Mutations of a nanobody designed against a bacterial type 1 fimbrial protein

The target is a bacterial type 1 fimbrial protein, with the sequence: MIKKTLAMILIAGSMFAFAGDGETMDVKGEIVDMSCYVSHGARGEKHAKCAMGCAKKGLPIGVLTESGDLYLIIENHDNADAYAAAKEKAASTVTVQGTVFEKNGMKAIQVAAIIE

The starting nanobody, numbered sequentially along its chain, is: QVQLQESGGGLVQAGGSLRLSCAASGGTISNYAMGWFRQAPGKEREFVAASDRGGDVTYYADSVRGRFTISRDNAKNTVYLEMNSLKPEDTAVYYCAASLAKDLRSRKVEGYDFWGQGTQVTVSS

A model of the two together, with the target as the first chain:
């Protein structure tokens, strides 16, 4: 007697993104110090020394798009090198690749890679 | 109301490249999130790529990430899809779409308000 075991996984086509936690996105913008940008509008070459110094101290960084959207850059514990790379690019315009979240009006990107 | 017209489809060999264009009229693309979708015969329309209104935020279906690039030219009121390293599985009708959504975009067709007529892309072995 041959027993056929039909393990048919009938997952009705929920072809929605099976992202573990959110959408992977590419966000192009300037890496800014969040403290100085949010409080004083500090950005660009005029403030590059301040932005680089604050990032080196471990203060929060973000990516500011040309259109004026701001994303807090957050670290992935499993990929700390990507966050370190983002800090090294303070005041530079780069593309931040990562997972984007929005909660209570705050946008954030959990950085996976920096692309120049 | 914005109107969208795709062009640039055709026949290309596997490994080849193709650039699709989506010309907009009756509206300005900088007011819309823009997306590309595709539909193979007998299949549902699936997400390919999207760009926010400013063009600074983009995202891609996993199957095309690293091979396809969405971009904008606001002066020409045109959105592009640059397709590299094409595979037979990329064969489909490609649709351009525009959305009034603000920030994060859905991978779902329901997130897009205006659609082009489509352009055929055929990738042969």
């Amino acid at each position: 007697m041959i027993k056929k075991t039909l393990a048919m996984i009938l997952i009705a086509g929920s072809m929605f993104a099976f992202a573990g936690d959110g959408e992977t996105m590419d966000v192009k913008g300037e890496i800014v110090d969040m403290s100085c940008y949010v409080s004083h509008g500090a950005r660009g070459e005029k403030h590059a020394k301040c932005a680089m110094g604050c990032a080196k101290k471990g203060l929060p960084i973000g990516v500011l798009t040309e259109s004026g959207d701001l994303y807090l850059i957050i670290e992935n514990h499993d990929n700390a090198d990507a966050y370190a790379a983002a800090k090294e690019k303070a005041a530079s315009t780069v593309t931040v690749q990562g997972t984007v979240f929005e909660k209570n009006g705050m946008k954030a990107i959990q950085v996976a890679a920096i692309i120049e | 109301q914005v109107q969208l017209q795709e062009s640039g489809g055709g026949l290309v060999q596997a490994g080849g490249s193709l650039r699709l264009s989506c010309a907009a009229s009756g509206g300005t693309i900088s007011n819309y999130a823009m997306g590309w979708f595709r539909q193979a015969p007998g299949k549902e329309r699936e997400f390919v790529a999207a760009s926010d209104r400013g063009g600074d935020v983009t995202y891609y279906a996993d199957s095309v990430r690293g091979r396809f690039t969405i971009s904008r030219d606001n002066a020409k009121n045109t959105v592009y899809l640059e397709m590299n390293s094409l595979k037979p599985e990329d064969t489909a009708v490609y649709y351009c779409a525009a959305s009034l959504a603000k920030d994060l975009r859905s991978r779902k067709v329901e997130g897009y308000d205006f659609w082009g007529q489509g352009t055929q892309v055929t990738v042969s072995s």

All structures and outcomes described here are computed predictions, and none has been measured experimentally.

As far as predicted binding goes, Y59→M in the binder's CDR2 is beneficial. The tyrosine rests against target M25, and methionine keeps that contact while also reaching target E23. A flexible, unbranched side chain probably follows the surface of this target strand more closely than a rigid ring does. The variant becomes the working design.

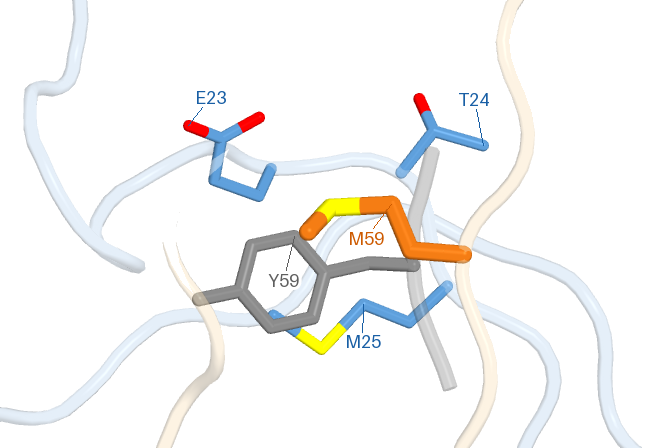
Binder Y59→M beside target E23, T24 and M25, with the old side chain in gray, the new one in orange and target residues in blue. Only one of the repeated predictions is pictured each time, with dashes for its possible hydrogen bonds; the text follows the consensus of the predictions, so the two can differ.

With M59→L on the binder, predicted affinity decreases relative to the working design. Where methionine lies against target E23 and M25, leucine only grazes E23, T24 and M25. The two side chains are similarly hydrophobic, so the shorter, branched shape of leucine is the likely difficulty. M59 is retained.

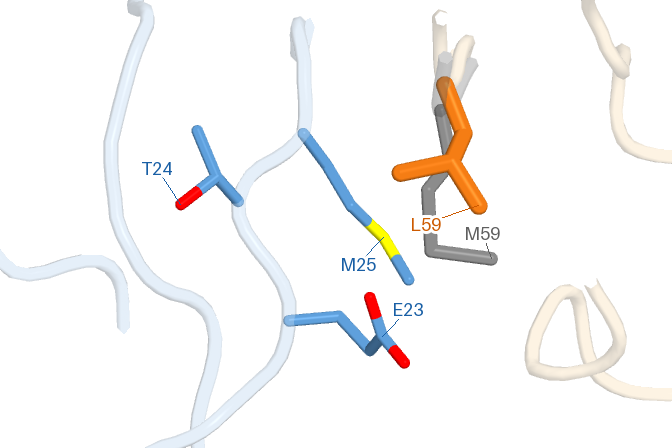
Binder M59→L with target E23, T24 and M25.

For V57→W in CDR2 together with R107→K in CDR3, the predicted result is much poorer binding. In the working design, binder V57 nestles against target M25, V27 and Y71, and binder R107 forms a salt bridge with target E23. The variant cannot be placed reliably on the target, so its contacts are unknown. Tryptophan may be too large for the valine site, but the two mutations cannot be judged separately, and neither is kept.

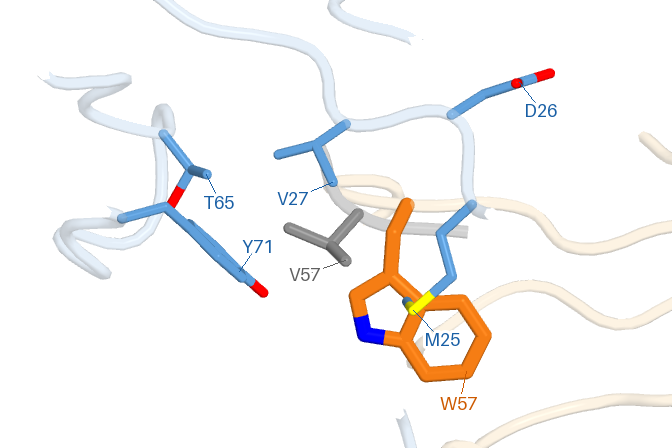
Binder V57→W among target M25, D26, V27, T65 and Y71.

D52→A in CDR2 appears detrimental to predicted binding. The binder's aspartate sits near target D69, a pairing of negative charges that would ordinarily be unfavorable, and alanine makes no lasting contact with the target. Removing a repulsion might be expected to help, so the contacts do not explain this result. D52 stays in place.

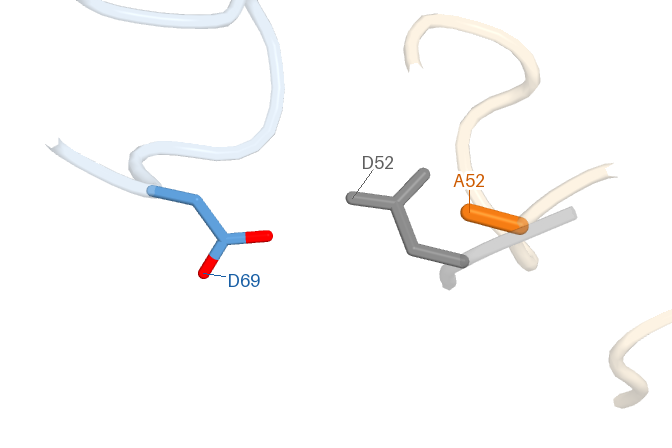
Binder D52→A near target D69.

The combination of V57→R in CDR2 and K108→W in CDR3 has a strongly unfavorable effect on modelled binding. Binder K108 has no persistent target contact to lose, whereas V57 occupies the largely nonpolar patch formed by target M25, V27 and Y71. No dependable binding arrangement emerges for the variant. A long, charged arginine may suit that patch poorly, although the tryptophan could also contribute. Both mutations are discarded.

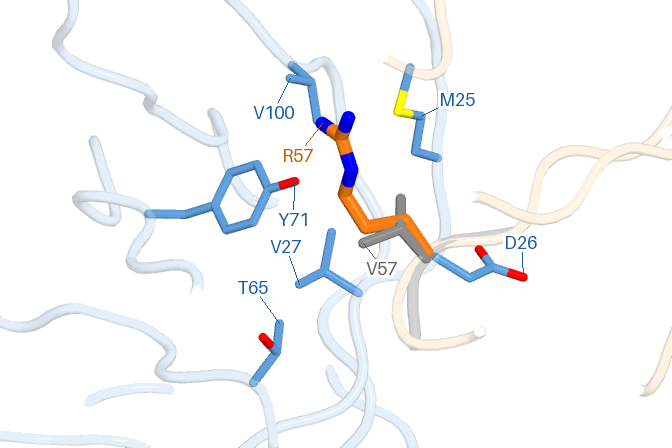
Binder V57→R, with the variant laid onto the earlier design's pose, among target M25, D26, V27, T65, Y71 and V100.

The V57→L substitution greatly reduces predicted affinity for the target. Leucine still meets target V27 and Y71 but loses the contact that valine makes with M25. Because this mutation is made alone and adds just one carbon, it suggests that the site is sensitive to shape as well as hydrophobicity. Valine branches immediately next to the backbone, which may let it fit snugly against the whole patch. The working design keeps V57.

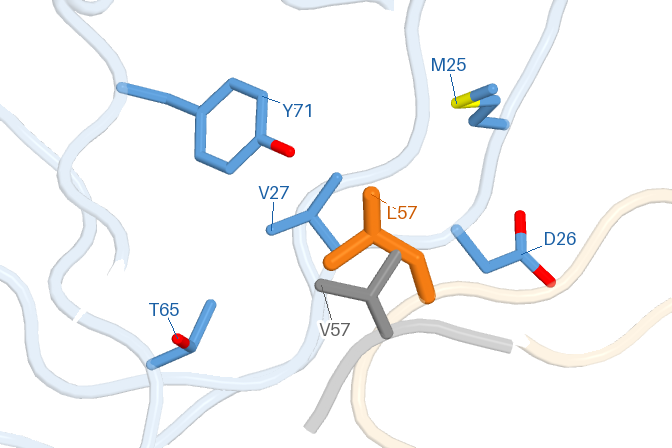
Binder V57→L among target M25, D26, V27, T65 and Y71.

In terms of predicted binding, R105→K in CDR3 is essentially neutral. The arginine brushes target A19 and M25, while the lysine brushes target E23 and E102 instead. The positive charge is conserved and one set of marginal contacts replaces another, which may be why little changes. The mutation is not carried forward.

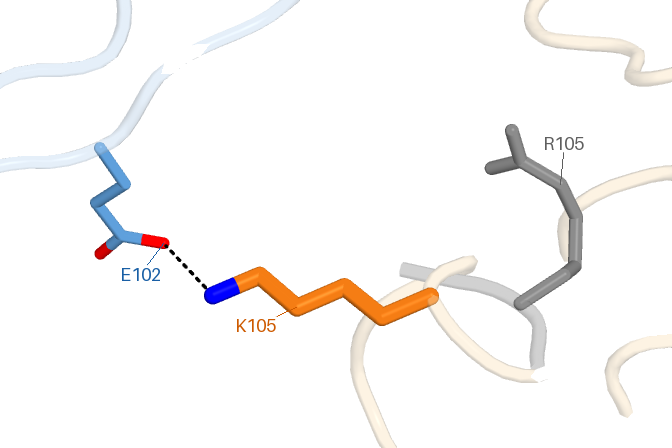
Binder R105→K near target E102, with the old binder laid onto the new pose.

With K108→G on the binder, computed affinity roughly matches that of the working design. Neither lysine nor glycine holds a consistent contact with the target at this CDR3 position. Elsewhere in the loop, binder D103 gains a salt bridge with target K107, but this brings no clear net benefit. The lysine side chain thus seems dispensable for the interface, though it remains in the working design.

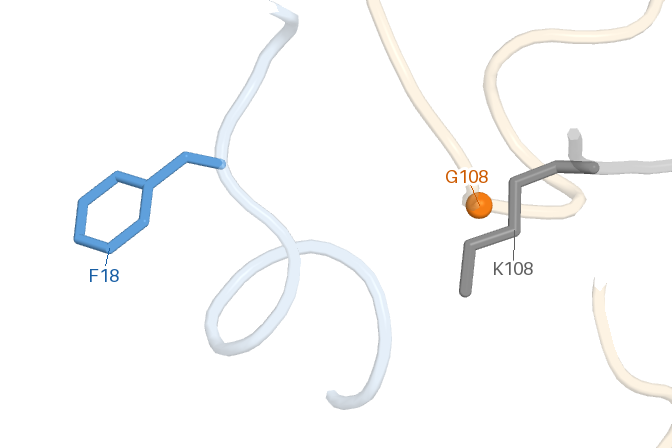
Binder K108→G near target F18.

The predicted outcome of M59→F is poorer binding. Phenylalanine preserves the contact with target M25 but gives up the one with E23, leaving the same pattern as the original tyrosine. Of the side chains tried at binder position 59, only methionine sits firmly against both residues, which supports the idea that reach and flexibility matter here. M59 is again retained.

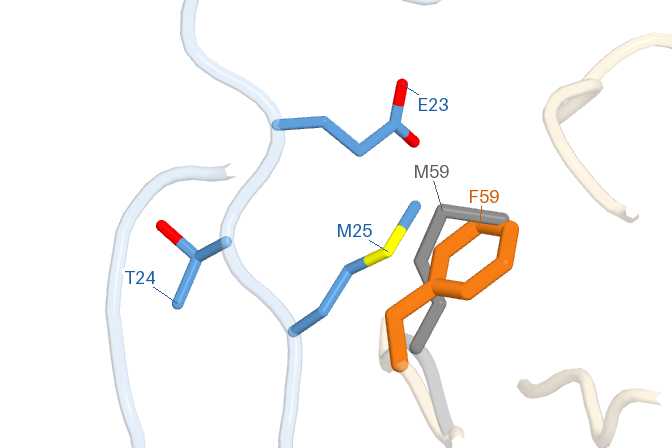
Binder M59→F with target E23, T24 and M25, with the old binder laid onto the new pose.

V57→F combined with T58→H, both in CDR2, appears highly detrimental to predicted binding. These mutations alter adjacent binder residues: V57, which touches target M25, V27 and Y71, and T58, whose backbone hydrogen bonds to that of target D26. The variant's position on the target is too uncertain for new contacts to be described. A bulky ring at position 57 could disturb the neighboring backbone pairing, but the histidine's share is unresolved. Neither mutation is adopted.

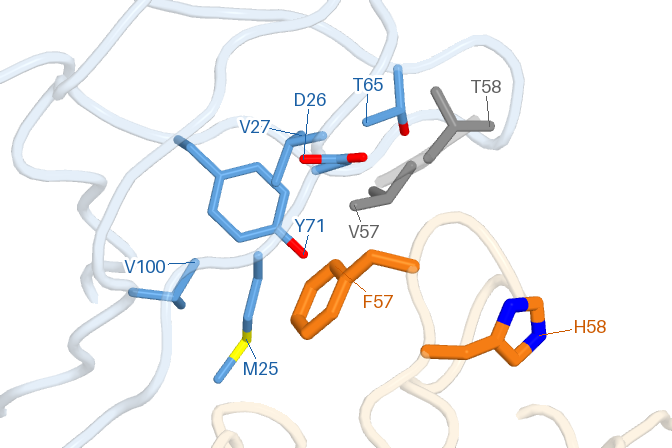
Binder V57→F and T58→H with target M25, D26, V27, T65, Y71 and V100.

The combination of T58→L in CDR2 and L104→I in CDR3 has a favorable effect on modelled binding. Binder L58 preserves the backbone hydrogen bond with target D26, and I104 touches target M25 only lightly, as L104 does before the change. With the contacts essentially unaltered, they offer no explanation for the gain, and it cannot be assigned to either mutation alone. Both enter the working design.

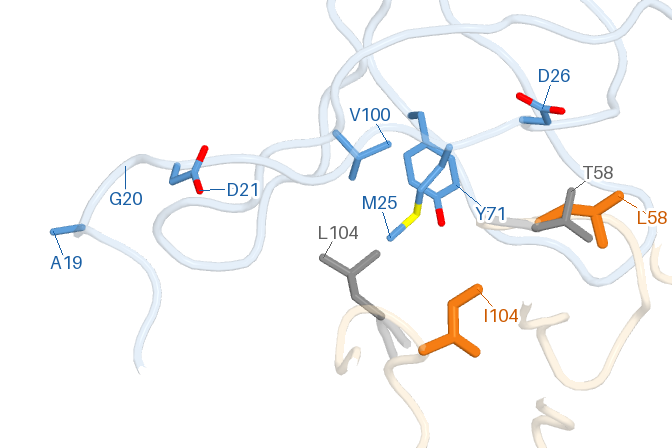
Binder T58→L and L104→I with target A19, G20, D21, M25, D26, Y71 and V100.

The K108→V substitution reduces predicted affinity for the target. Valine makes a faint contact with target A17, whereas the binder's lysine has no stable partner, so no lost contact accounts for the decline. Since glycine is tolerated here in the earlier background, removal of the charge is an unlikely cause. A side chain branched next to the backbone may instead constrain CDR3 unfavorably. K108 is kept.

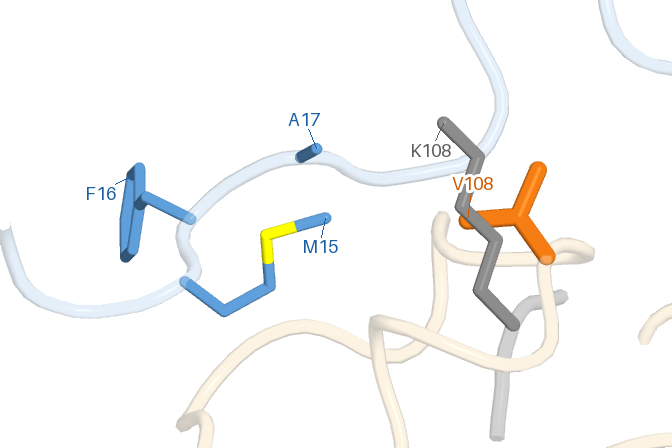
Binder K108→V near target M15, F16 and A17.

As far as predicted binding goes, V57→K is detrimental. Lysine stays in contact with target V27 and Y71, and adds a salt bridge with D69 and a hydrogen bond to Y71. However, it loses target M25 and brings its positive charge near target K107. In CDR3, binder R105 and R107 lose their close packing with target M25 and E23, respectively, while binder D103 is no longer near the similarly charged target E102. The new polar bonds may explain why the penalty is milder than for leucine, but they apparently do not make up for valine's fit. V57 remains.

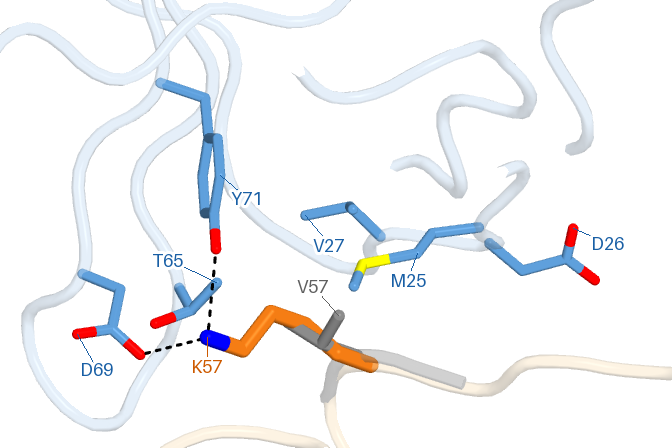
Binder V57→K among target M25, D26, V27, T65, D69 and Y71.

With R107→F on the binder, predicted affinity decreases relative to the working design. The arginine both lies against target E23 and forms a salt bridge with it. Phenylalanine spreads across target G20, E23 and M25 but cannot pair with the charge. Binder R65, in the framework, also gains packing against target T24 and a hydrogen bond to its backbone. The salt bridge seems to be worth more than these additions, and R107 is retained.

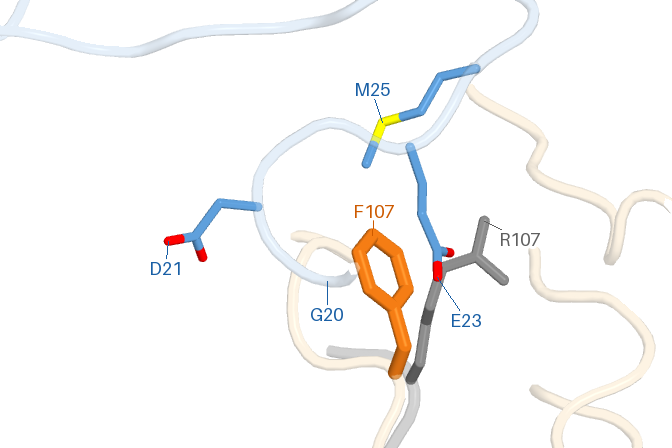
Binder R107→F with target G20, D21, E23 and M25.

For R107→Y, the predicted result is poorer binding. Tyrosine makes only glancing contact with target E23, the salt bridge disappears, and the binder shifts on the target. Its hydroxyl group could in principle hydrogen bond to a glutamate, but no such bond appears. Both aromatic replacements give up the charge pair, which points to its loss as a shared cause. The working design is unchanged.

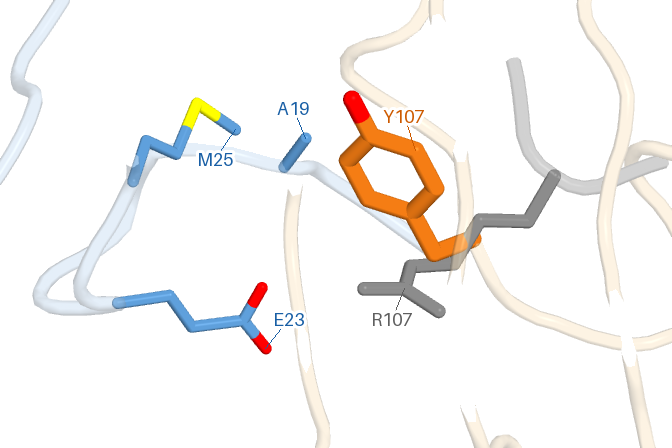
Binder R107→Y with target A19, E23 and M25.

S106→G in CDR3 appears beneficial to predicted binding. Serine has no regular contact with the target and glycine merely skims target A19, so the larger changes lie elsewhere. Binder D103 gains a salt bridge with target K107 and exchanges one negatively charged neighbor, target E102, for another, D69. Binder R65 gains a hydrogen bond to the backbone of target T24, while binder R105 stops resting against target M25. Glycine's backbone freedom may let the loop settle more favorably. The salt bridge alone is a doubtful explanation, since it also appears with K108→G without a gain. G106 joins the working design.

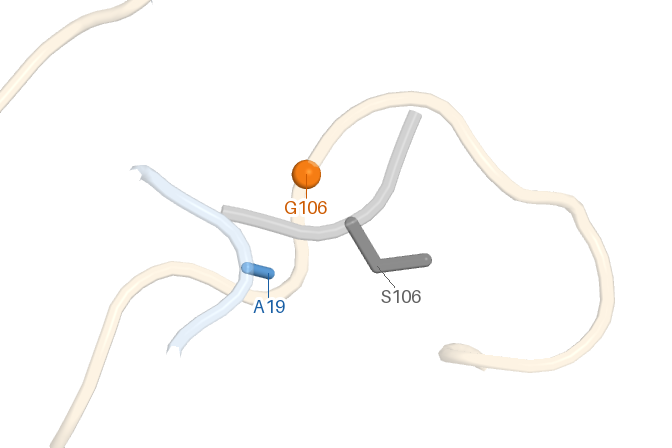
Binder S106→G near target A19, with the old binder laid onto the new pose.

L58→V in CDR2 has an approximately neutral effect on modelled binding. Valine maintains the backbone hydrogen bond with target D26 and adds some packing against that residue, without a clear benefit. The bond is present with threonine, leucine and valine alike, suggesting that this binder position acts largely through its main chain. L58 is kept.

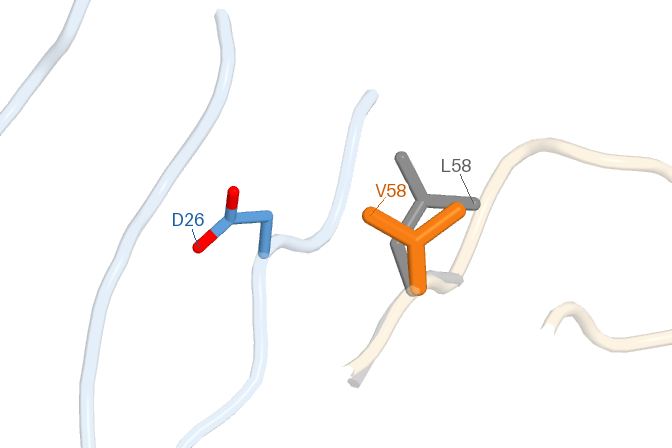
Binder L58→V beside target D26.

The best design overall carries T58→L, Y59→M, L104→I and S106→G. It has a confidently modelled interface and is predicted to bind much better than the starting nanobody. Its sequence is: QVQLQESGGGLVQAGGSLRLSCAASGGTISNYAMGWFRQAPGKEREFVAASDRGGDVLMYADSVRGRFTISRDNAKNTVYLEMNSLKPEDTAVYYCAASLAKDIRGRKVEGYDFWGQGTQVTVSS

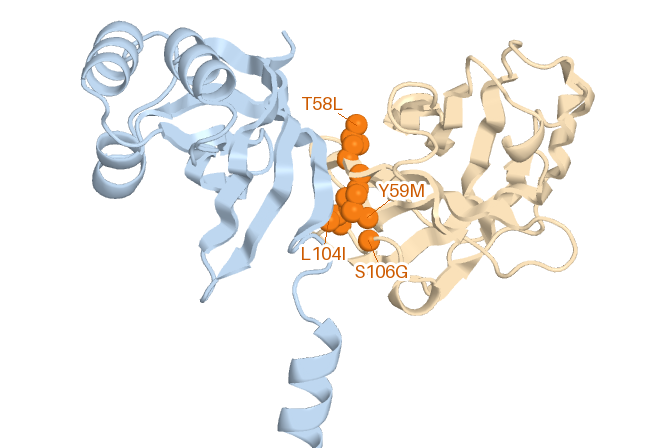
The whole final complex, with the target in pale blue, the binder in pale orange and the side chains that differ from the start as orange spheres.

For this target, the predictions favor a binder whose CDR2 runs alongside the strand from E23 to K28. The backbones of binder D56 and L58 hydrogen bond to those of target K28 and D26, and binder R65 adds a salt bridge with D26 and a hydrogen bond to the T24 backbone. D56 and R65 are not varied here, so their importance is inferred from contacts alone. Position 57 is best served by a compact valine against target M25, V27 and Y71, and position 59 by a flexible methionine that reaches both E23 and M25. Position 58 accepts leucine or valine about equally.

In CDR3, the predictions favor a positively charged arginine at position 107, paired with target E23, and a glycine at position 106. In the best design, binder I104 also rests against target M25 and binder D103 pairs with target K107, while positions 105 and 108 offer no gain from the replacements tried. The changes to avoid are larger side chains at position 57, leucine or aromatic rings at 59, aromatic rings at 107, valine at 108, and alanine in place of D52, even though that aspartate lies near a negative charge on the target.